# Mutating a nanobody against a chagasin-domain protein

The target is a proteinase inhibitor I42 chagasin domain-containing protein from Pseudonocardiaceae, or possibly one domain of it.

Target sequence: MFVQLAQSDAGAATELRVGDTVELRLPETPTTGYRWRWRLPEGVRLVADEHIAPFSAEEDHPQGGREASGAGPPGMGGVRRLALEITGAGRHLLEADLARPWEGEPRRSLSFVLTTVRDYAK

Starting nanobody (VHH): QLQLVESGGGLVQAGGSLRLSCTASGSGYDMGWFRQGPGKEREFVAYIYWEGGSTYYADSVKGRFTISRDNAKNTLYLQMNSLKSEDTAVYYCAATGRFSPYVNVWGKGTRVTVSS

Here is the predicted structure of the unmutated complex.
Amino acid sequence: MFVQLAQSDAGAATELRVGDTVELRLPETPTTGYRWRWRLPEGVRLVADEHIAPFSAEEDHPQGGREASGAGPPGMGGVRRLALEITGAGRHLLEADLARPWEGEPRRSLSFVLTTVRDYAK
Amino acid sequence: QLQLVESGGGLVQAGGSLRLSCTASGSGYDMGWFRQGPGKEREFVAYIYWEGGSTYYADSVKGRFTISRDNAKNTLYLQMNSLKSEDTAVYYCAATGRFSPYVNVWGKGTRVTVSS
């Protein structure tokens, strides 16, 4: 099963089963130097960790819309995608820090509670 | 465990150029340069991300310093041009370990002295 999470799910518990895939999508603007850094719990396996740029840029046609908007604004962000497979039952705490490695404190920190039940629904 | 070894420091006249090198014992790390001037705290100079190769600079060095890397040699570079006396410092190679929000691997440093 596939479960999508967003920033608005931070601080809330999400109920999952072993074998589920959890996808977290968070806004990220790498040109600022801020990147999400993960602290992965036990009971998960990393499936994907990637930055998805905004606007795939294959729509570089001069059909008015692009001309009206011009080149996209400086610092336009994308999405950081984390995908995890749930491999163990229990409560897992996924932590995310939005940080620049050369600074001593994160700009923002989020926590996601993943509550994994055993797959024996009786 | 990742090890970082800097080289290329020395004495140079103001307005001159110098290139620092840092050899890493592994790959896949975000890396950068920091410096510590006499009587000062260690400060950020430049950083390069492994994925995509994005670069970042302190305002005081923008336009004068260039960070780059050679992945085949696991080597990080800092090209320093138009050097000023305030660039005098010990320069440290730094890396960010996986799943760490902050720099947590440091080299021993290499000294740069800019004479007027």

The site comprises a short helix (target Pro30 to Thr32) followed by Gly33, a strand bearing Arg35 and Arg37, and a loop running from Arg100 to Pro106. In the starting design, binder Phe34, Phe44, Tyr47, Tyr49 and Tyr56 surround target Trp102. Binder Val103 forms a main-chain hydrogen bond with target Pro101, and binder Asp30 forms a salt bridge with target Arg37.

All structures and binding effects are computed, not measured. Numbering is sequential along each chain and follows no antibody scheme. Every mutation is in the binder, and each mutant is compared with its parent, the best design up to that point.

## Mutant 1

Glu51 to Trp with Pro101 to Phe gives a poorer predicted binder. In the parent, binder Glu51 only grazes target Arg35, and binder Pro101 rests against target Arg37. The mutant cannot be placed reliably, so its contacts are unknown. Two added rings may crowd the strand, or the binder loop may need proline's rigidity. The starting design remains the parent.

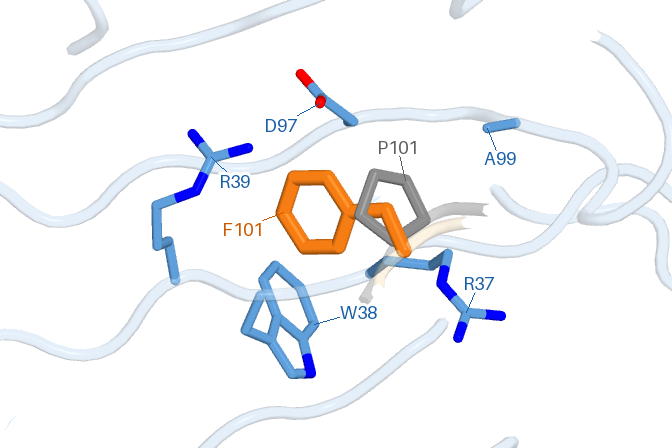
Pro101 to Phe, with the old side chain in gray, the new one in orange, and target Arg37, Trp38, Arg39, Asp97 and Ala99 in blue. The close-ups each come from a single predicted structure, whose polar contacts are dashed; the text follows the consensus of the predictions, so the two can differ.

## Mutant 2

Tyr56 to Gly with Val103 to Phe is predicted to diminish binding greatly. The parent's Tyr56 hydrogen-bonds to the backbone of target Pro30 and covers target Thr31, Thr32, Gly33 and Trp102, while its Val103 fits against target Pro101. No dependable complex emerges for the mutant. Glycine presumably leaves a gap beside the helix, and phenylalanine may be too large for the valine's place.

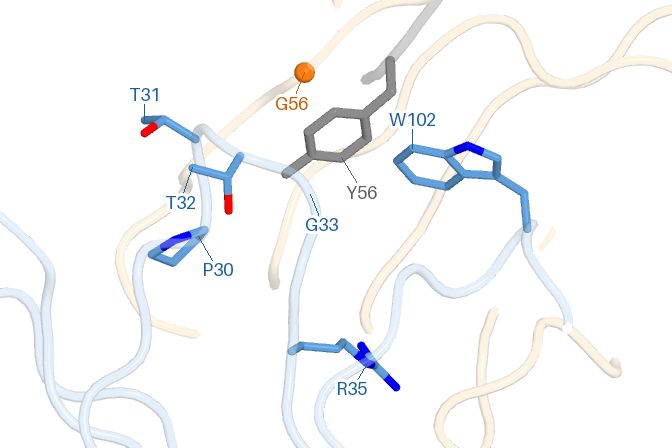
Tyr56 to Gly, shown with target Pro30 to Gly33, Arg35 and Trp102.

## Mutant 3

The mutant carrying Asp30 to Gly and Tyr49 to Asp is a poorer predicted binder. It gives up the carboxylate that pairs with target Arg37. It also lacks the tyrosine that hydrogen-bonds to the target's Gly33 backbone and touches its Arg35, Pro101 and Trp102. The new binding geometry is uncertain, and either loss could account for the result.

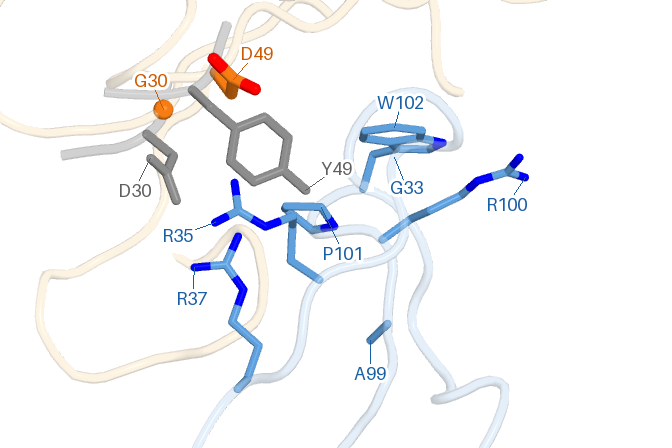
Tyr49 to Asp and Asp30 to Gly, with target Gly33, Arg35, Arg37, Pro101 and Trp102.

## Mutant 4

Ser54 to Trp with Tyr56 to Phe is predicted to boost binding. Where binder Ser54 scarcely reaches target Arg35, Trp54 lies against target Pro30, Arg35 and His51. Binder Phe56 loses the hydrogen bond to target Pro30 but keeps the ring's packing. A broad indole suits the flat faces of proline, arginine and histidine, so it is the likelier source of the gain, although the two mutations arrive together. Both are carried forward in the new parent.

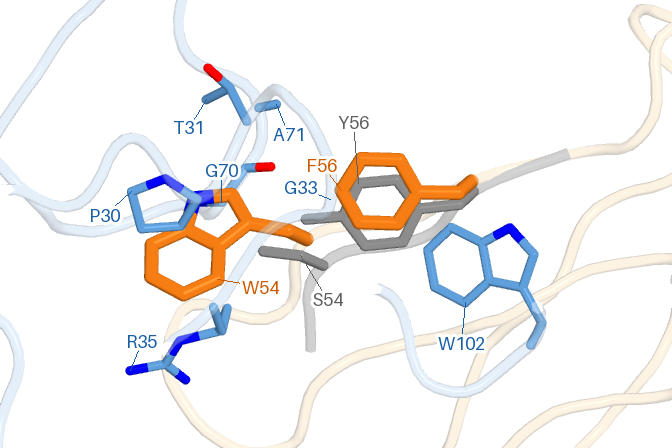
Ser54 to Trp and Tyr56 to Phe, with target Pro30, Thr31, Gly33, Arg35 and Trp102.

## Mutant 5

Trp54 to Ser with Val103 to Pro leaves predicted binding about the same. Binder Ser54 merely brushes target Thr31. Binder Pro103 still touches target Pro101 but, having no amide hydrogen, loses the main-chain bond. Elsewhere, binder Asp30 gains a salt bridge with target Arg35, and binder Arg98 gains a main-chain bond with target Trp38 and contact with target Asp49. These additions may offset the losses. Mutant 4 remains the parent.

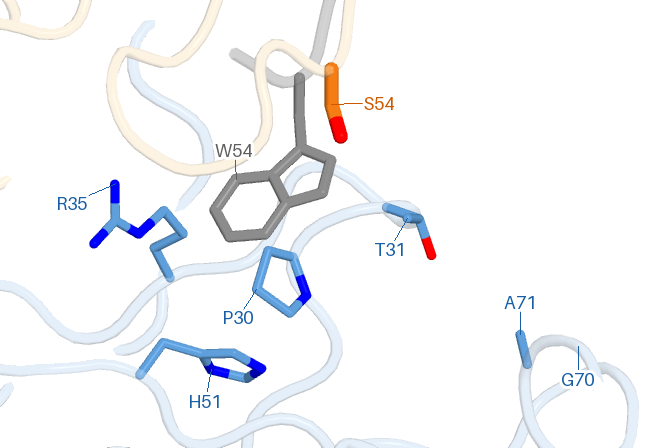
Trp54 to Ser, with target Pro30, Thr31, Arg35 and His51.

## Mutant 6

Combining Gly53 to Leu with Trp54 to Arg yields a poorer predicted binder. Neither residue at position 53 makes lasting contact. Binder Arg54 touches target Thr31 and hydrogen-bonds to its backbone, leaving the patch that tryptophan covers, perhaps because target Arg35 repels it. Binder Tyr49 also trades target Gly33 and Pro101 for Pro30, so the disturbance extends beyond the mutated residues.

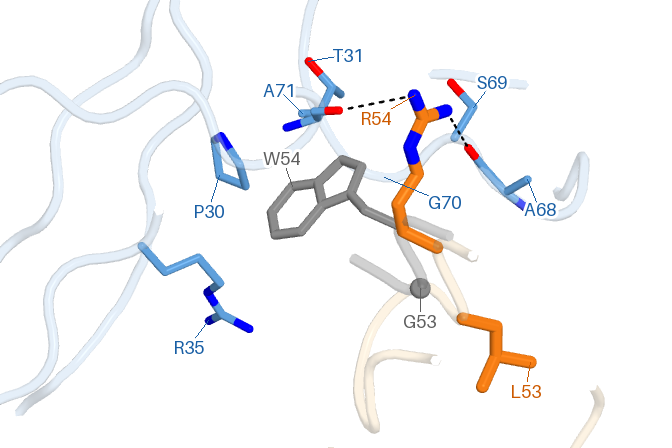
Trp54 to Arg and Gly53 to Leu, with target Pro30, Thr31, Arg35 and Ala68 to Ala71.

## Mutant 7

Trp54 to Asn and Phe99 to Ile together are predicted to diminish binding. Binder Asn54 only skims target Pro30 and Thr31. Binder Ile99 hardly reaches target Trp38, whereas Phe99 lies against both Trp38 and Leu40. The smaller side chains give up packing at two places, and a new salt bridge from binder Asp30 to target Arg35 apparently does not compensate.

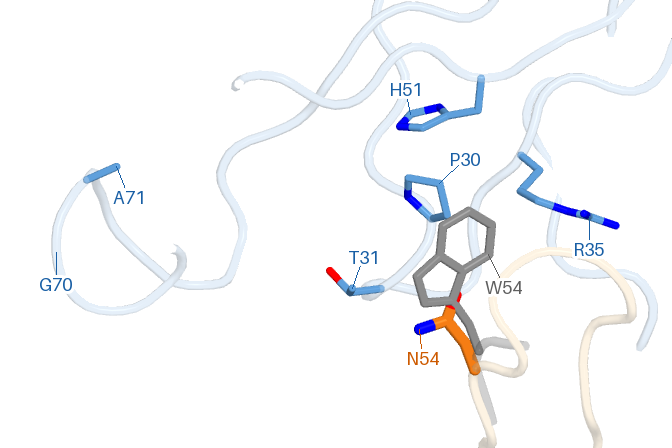
Trp54 to Asn, with target Pro30, Thr31, Arg35 and His51.

## Mutant 8

With Thr55 to Trp and Val103 to Phe, the nanobody is a far poorer predicted binder. Binder Trp55 reaches target Gly65, where threonine has no steady partner. Binder Phe103 touches target Pro101 and Trp102 but lacks the main-chain bond. The nanobody shifts, and its Tyr49 loses packing against target Gly33, Pro101 and Trp102. Phe103 also appears in mutant 2, which suggests that bulk here disrupts the core, though neither mutant isolates it.

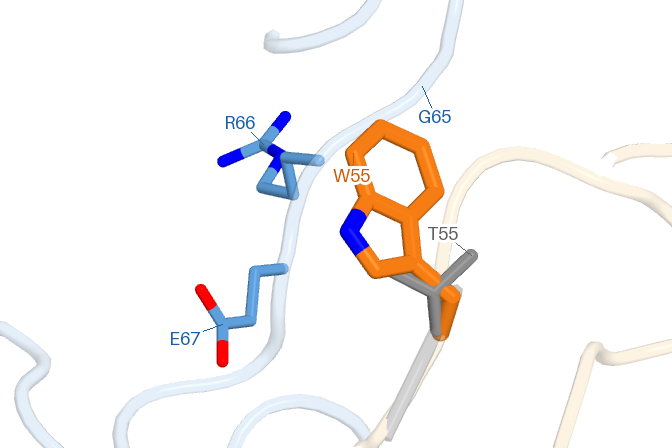
Thr55 to Trp, with the old binder laid onto the new pose beside target Gly65, Arg66 and Glu67.

## Mutant 9

Phe56 to Tyr with Phe99 to His has little net effect on predicted binding. Binder Tyr56 gives up target Thr31 but touches and hydrogen-bonds to target Arg100. Binder His99 lets go of target Trp38 and Leu40, and binder Tyr49 loses contact with target Trp102. Either the packing of Phe99 matters little or the new bond balances its loss. The parent is unchanged.

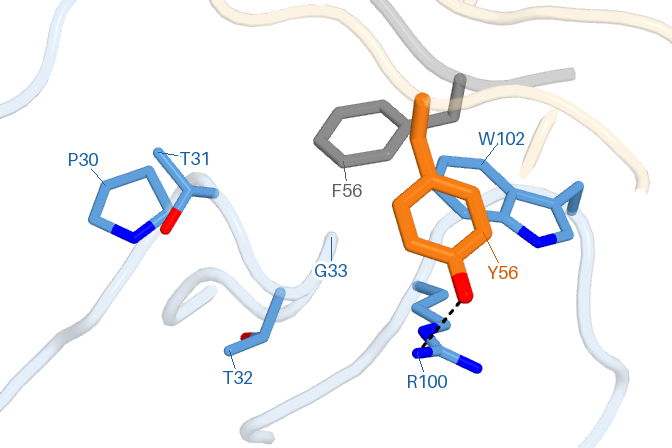
Phe56 to Tyr, with target Pro30 to Gly33, Arg100 and Trp102.

## Mutant 10

Tyr49 to Trp with Trp54 to Tyr makes a poorer predicted binder. Binder Trp49 keeps the same packing partners, but its hydrogen bond moves from the backbone of target Gly33 to that of Pro30. Binder Tyr54 touches only target Thr31, so an aromatic ring does not by itself secure the contacts of Trp54. New salt bridges, from binder Asp30 to target Arg35 and binder Arg98 to target Asp49, seem insufficient to make up the difference.

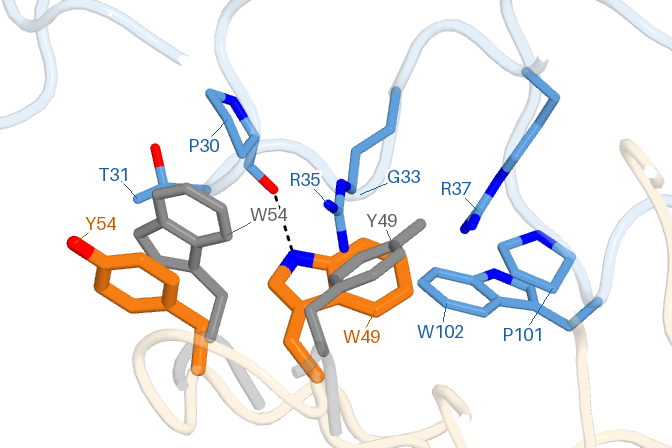
Tyr49 to Trp and Trp54 to Tyr, with target Pro30, Thr31, Gly33, Arg35, Pro101 and Trp102.

## Mutant 11

Introducing Thr96 to Trp and Pro101 to Trp is predicted to diminish binding. Both positions keep their partners and add interactions: binder Trp96 hydrogen-bonds to the backbone of target Pro101, and binder Trp101 reaches target Asp97 as well as Arg37. However, the nanobody moves, and its Tyr49 leaves target Gly33 and Pro101 for Pro30. The large rings may gain local contact at the expense of the overall fit.

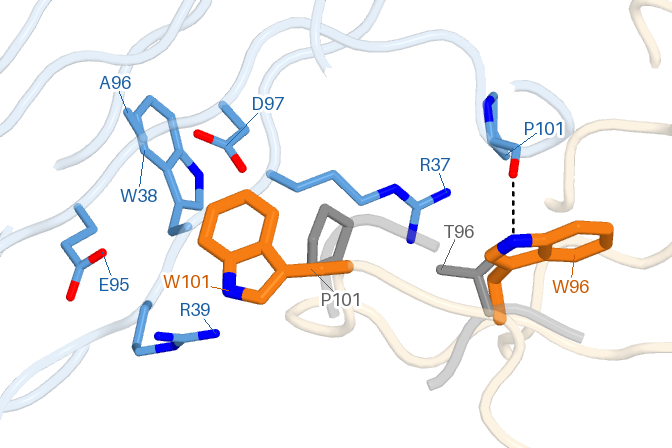
Pro101 to Trp and Thr96 to Trp, with target Arg37 to Arg39, Asp97 and Pro101.

## Mutant 12

The mutant with Trp54 to Ser and Phe99 to Tyr is a poorer predicted binder. Binder Ser54 has no stable partner, and binder Tyr99 keeps target Leu40 but loses Trp38. Unlike in mutant 5, no contacts appear elsewhere to replace those of Trp54, which may explain why the same serine accompanies a decline here.

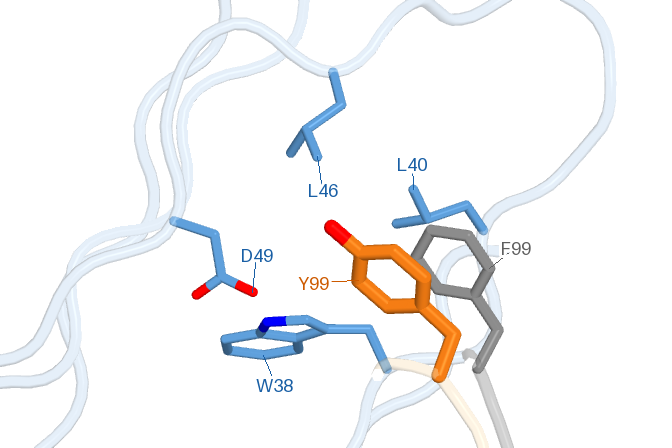
Phe99 to Tyr, with target Trp38, Leu40, Leu46 and Asp49.

## Mutant 13

Asp30 to Arg with Gly52 to Ile is predicted to diminish binding sharply. The parent's Asp30 pairs with target Arg37, whereas its Gly52 makes no steady contact. The mutant's placement is too uncertain to interpret. Arginine would put like charges where the salt bridge lies, and isoleucine could strain a loop that relies on glycine's flexibility.

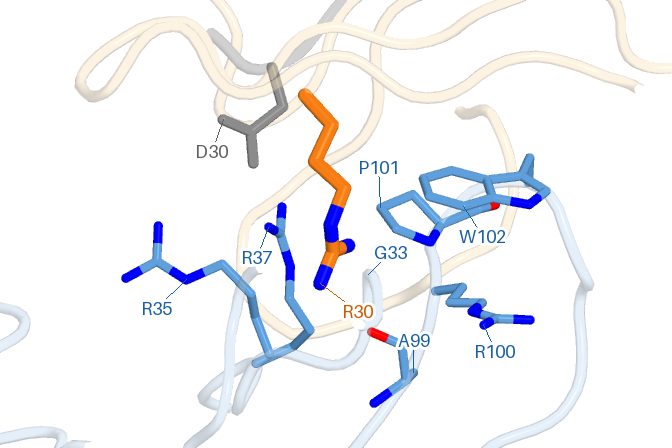
Asp30 to Arg, with the mutant laid onto the parent's pose near target Arg35, Arg37 and Ala99 to Trp102.

## Mutant 14

Tyr49 to Gln with Phe56 to Tyr gives a far poorer predicted binder. Binder Gln49 touches and hydrogen-bonds to target Arg35 but loses Gly33, Pro101 and Trp102. Binder Tyr56 bonds to the backbone of target Pro30 while leaving Thr31 and Thr32, and binder Trp54 comes away from target Arg35 and His51. Because Tyr56 is tolerated in mutant 9, removal of the Tyr49 ring is the more probable cause.

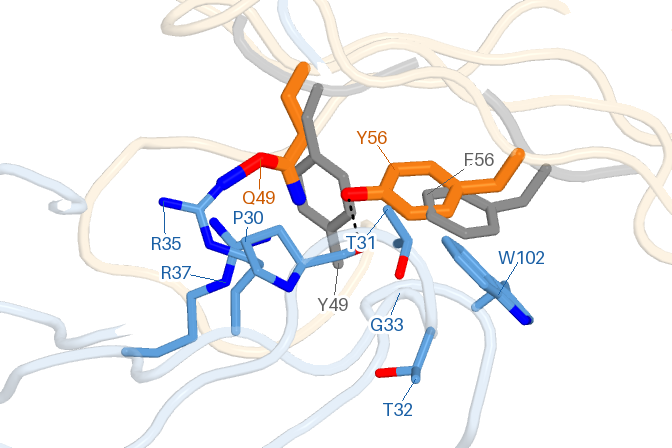
Phe56 to Tyr and Tyr49 to Gln, with target Pro30 to Gly33, Arg35, Arg37 and Trp102.

## Mutant 15

Glu51 to Gln with Tyr102 to Leu gives a better predicted binder. The parent's Glu51 forms a salt bridge with target Arg35 and bonds to the backbone of target His51. Neutral Gln51 still hydrogen-bonds to Arg35, and now touches target Glu50 and bonds to the backbone of target Asp49. An amide may sit more comfortably than a carboxylate beside these acidic residues.

Binder Leu102 keeps target Gly104 and Glu105 and exchanges Ala99 for Pro101, a suitable nonpolar partner. In addition, the backbone of binder Gly97 bonds to target Arg37, and binder Pro101 meets target Asp97. The two mutations' contributions cannot be separated, and both pass into the new parent.

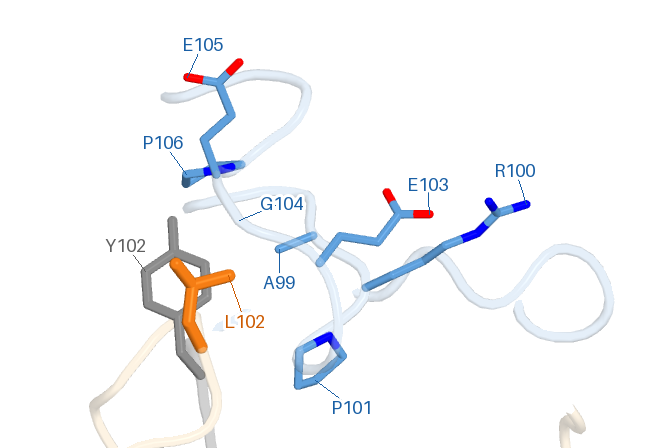
Tyr102 to Leu, with target Ala99, Pro101, Gly104, Glu105 and Pro106.

## Mutant 16

Phe99 to Asn and Ser100 to Ala together are predicted to boost binding. Binder position 99 moves from target Leu40 to Arg39, a plausible neighbour for a polar amide. Binder Ala100 retains the backbone hydrogen bond to target Arg37, which needs no serine hydroxyl, while binder Pro101 loses contact with that arginine. These modest changes do not clearly explain the gain. This mutant becomes the parent.

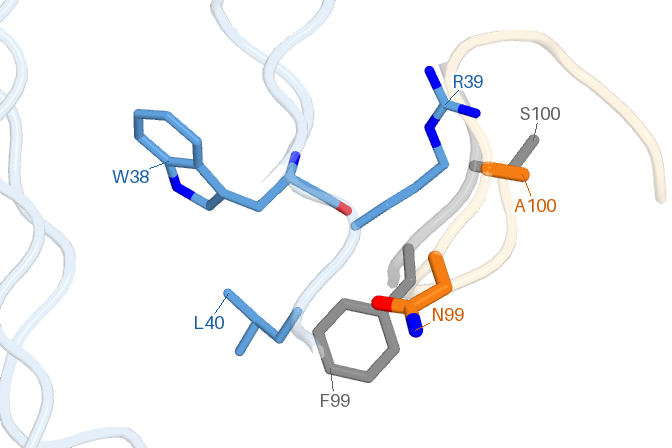
Phe99 to Asn and Ser100 to Ala, with target Trp38, Arg39 and Leu40.

## Mutant 17

With Gln51 to Asp and Phe56 to Tyr, the mutant is a poorer predicted binder. Binder Asp51 forms a salt bridge with target Arg35 but no longer reaches target Asp49 or Glu50. Binder Tyr56 loses target Thr31 and gains no hydrogen bond. The shorter, charged aspartate may be unable to link the two strands, although an unpaired tyrosine hydroxyl could also contribute. Neither mutation is kept.

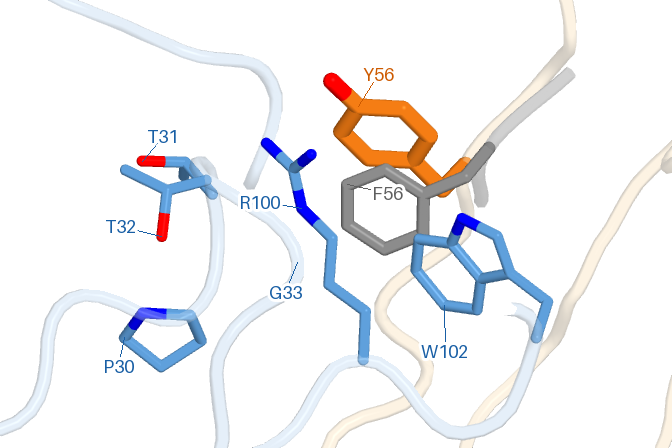
Phe56 to Tyr, shown with target Pro30 to Gly33, Arg100 and Trp102.

## The final design

Mutant 16 is the best design overall and a far better predicted binder than the start, with a confidently modelled interface. It carries Glu51 to Gln, Ser54 to Trp, Tyr56 to Phe, Phe99 to Asn, Ser100 to Ala and Tyr102 to Leu.

Final sequence: QLQLVESGGGLVQAGGSLRLSCTASGSGYDMGWFRQGPGKEREFVAYIYWQGGWTFYADSVKGRFTISRDNAKNTLYLQMNSLKSEDTAVYYCAATGRNAPLVNVWGKGTRVTVSS

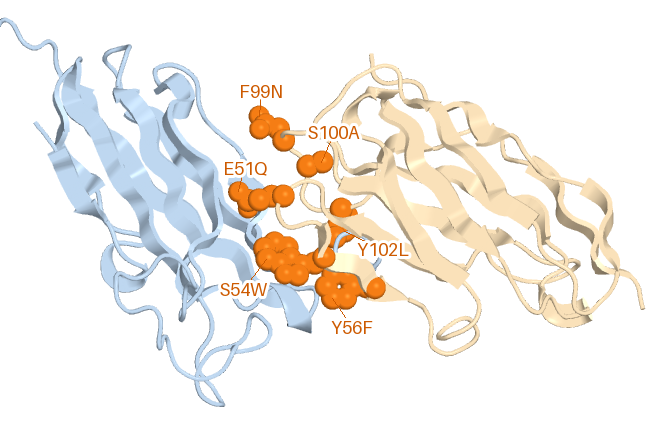
The final complex, with the target in pale blue, the binder in pale orange, and side chains that differ from the start as orange spheres.

## What this target wants from a binder

The predictions favor an aromatic cradle around target Pro101 and Trp102, built from binder Phe34, Phe44, Tyr47, Tyr49 and a ring at position 56. The first three are never varied, and all mutations come in pairs, so preferences at single positions are inferences. Binder Tyr49 appears central, since it links that loop to target Gly33 and Arg35, and every mutant replacing it fares worse. At position 56, phenylalanine serves well and tyrosine can be tolerated.

Along the strands, the predictions favor binder Trp54 over target Pro30, Arg35 and His51, a neutral Gln51 between target Arg35 and the acidic Asp49 and Glu50, and an acidic residue at binder position 30 facing target Arg37. From binder position 96 to 103, they favor modest side chains at the contact points (Thr96, Asn99, Ala100, Pro101, Leu102 and Val103), with the binder's backbone supplying hydrogen bonds to target Arg37 and Pro101.

The predictions disfavor large rings at binder positions 96, 101 and 103, glycine at 56, glycine or arginine at 30, and most replacements of Trp54. Extra contacts or salt bridges are not expected to help when they come with Tyr49 displaced from the core.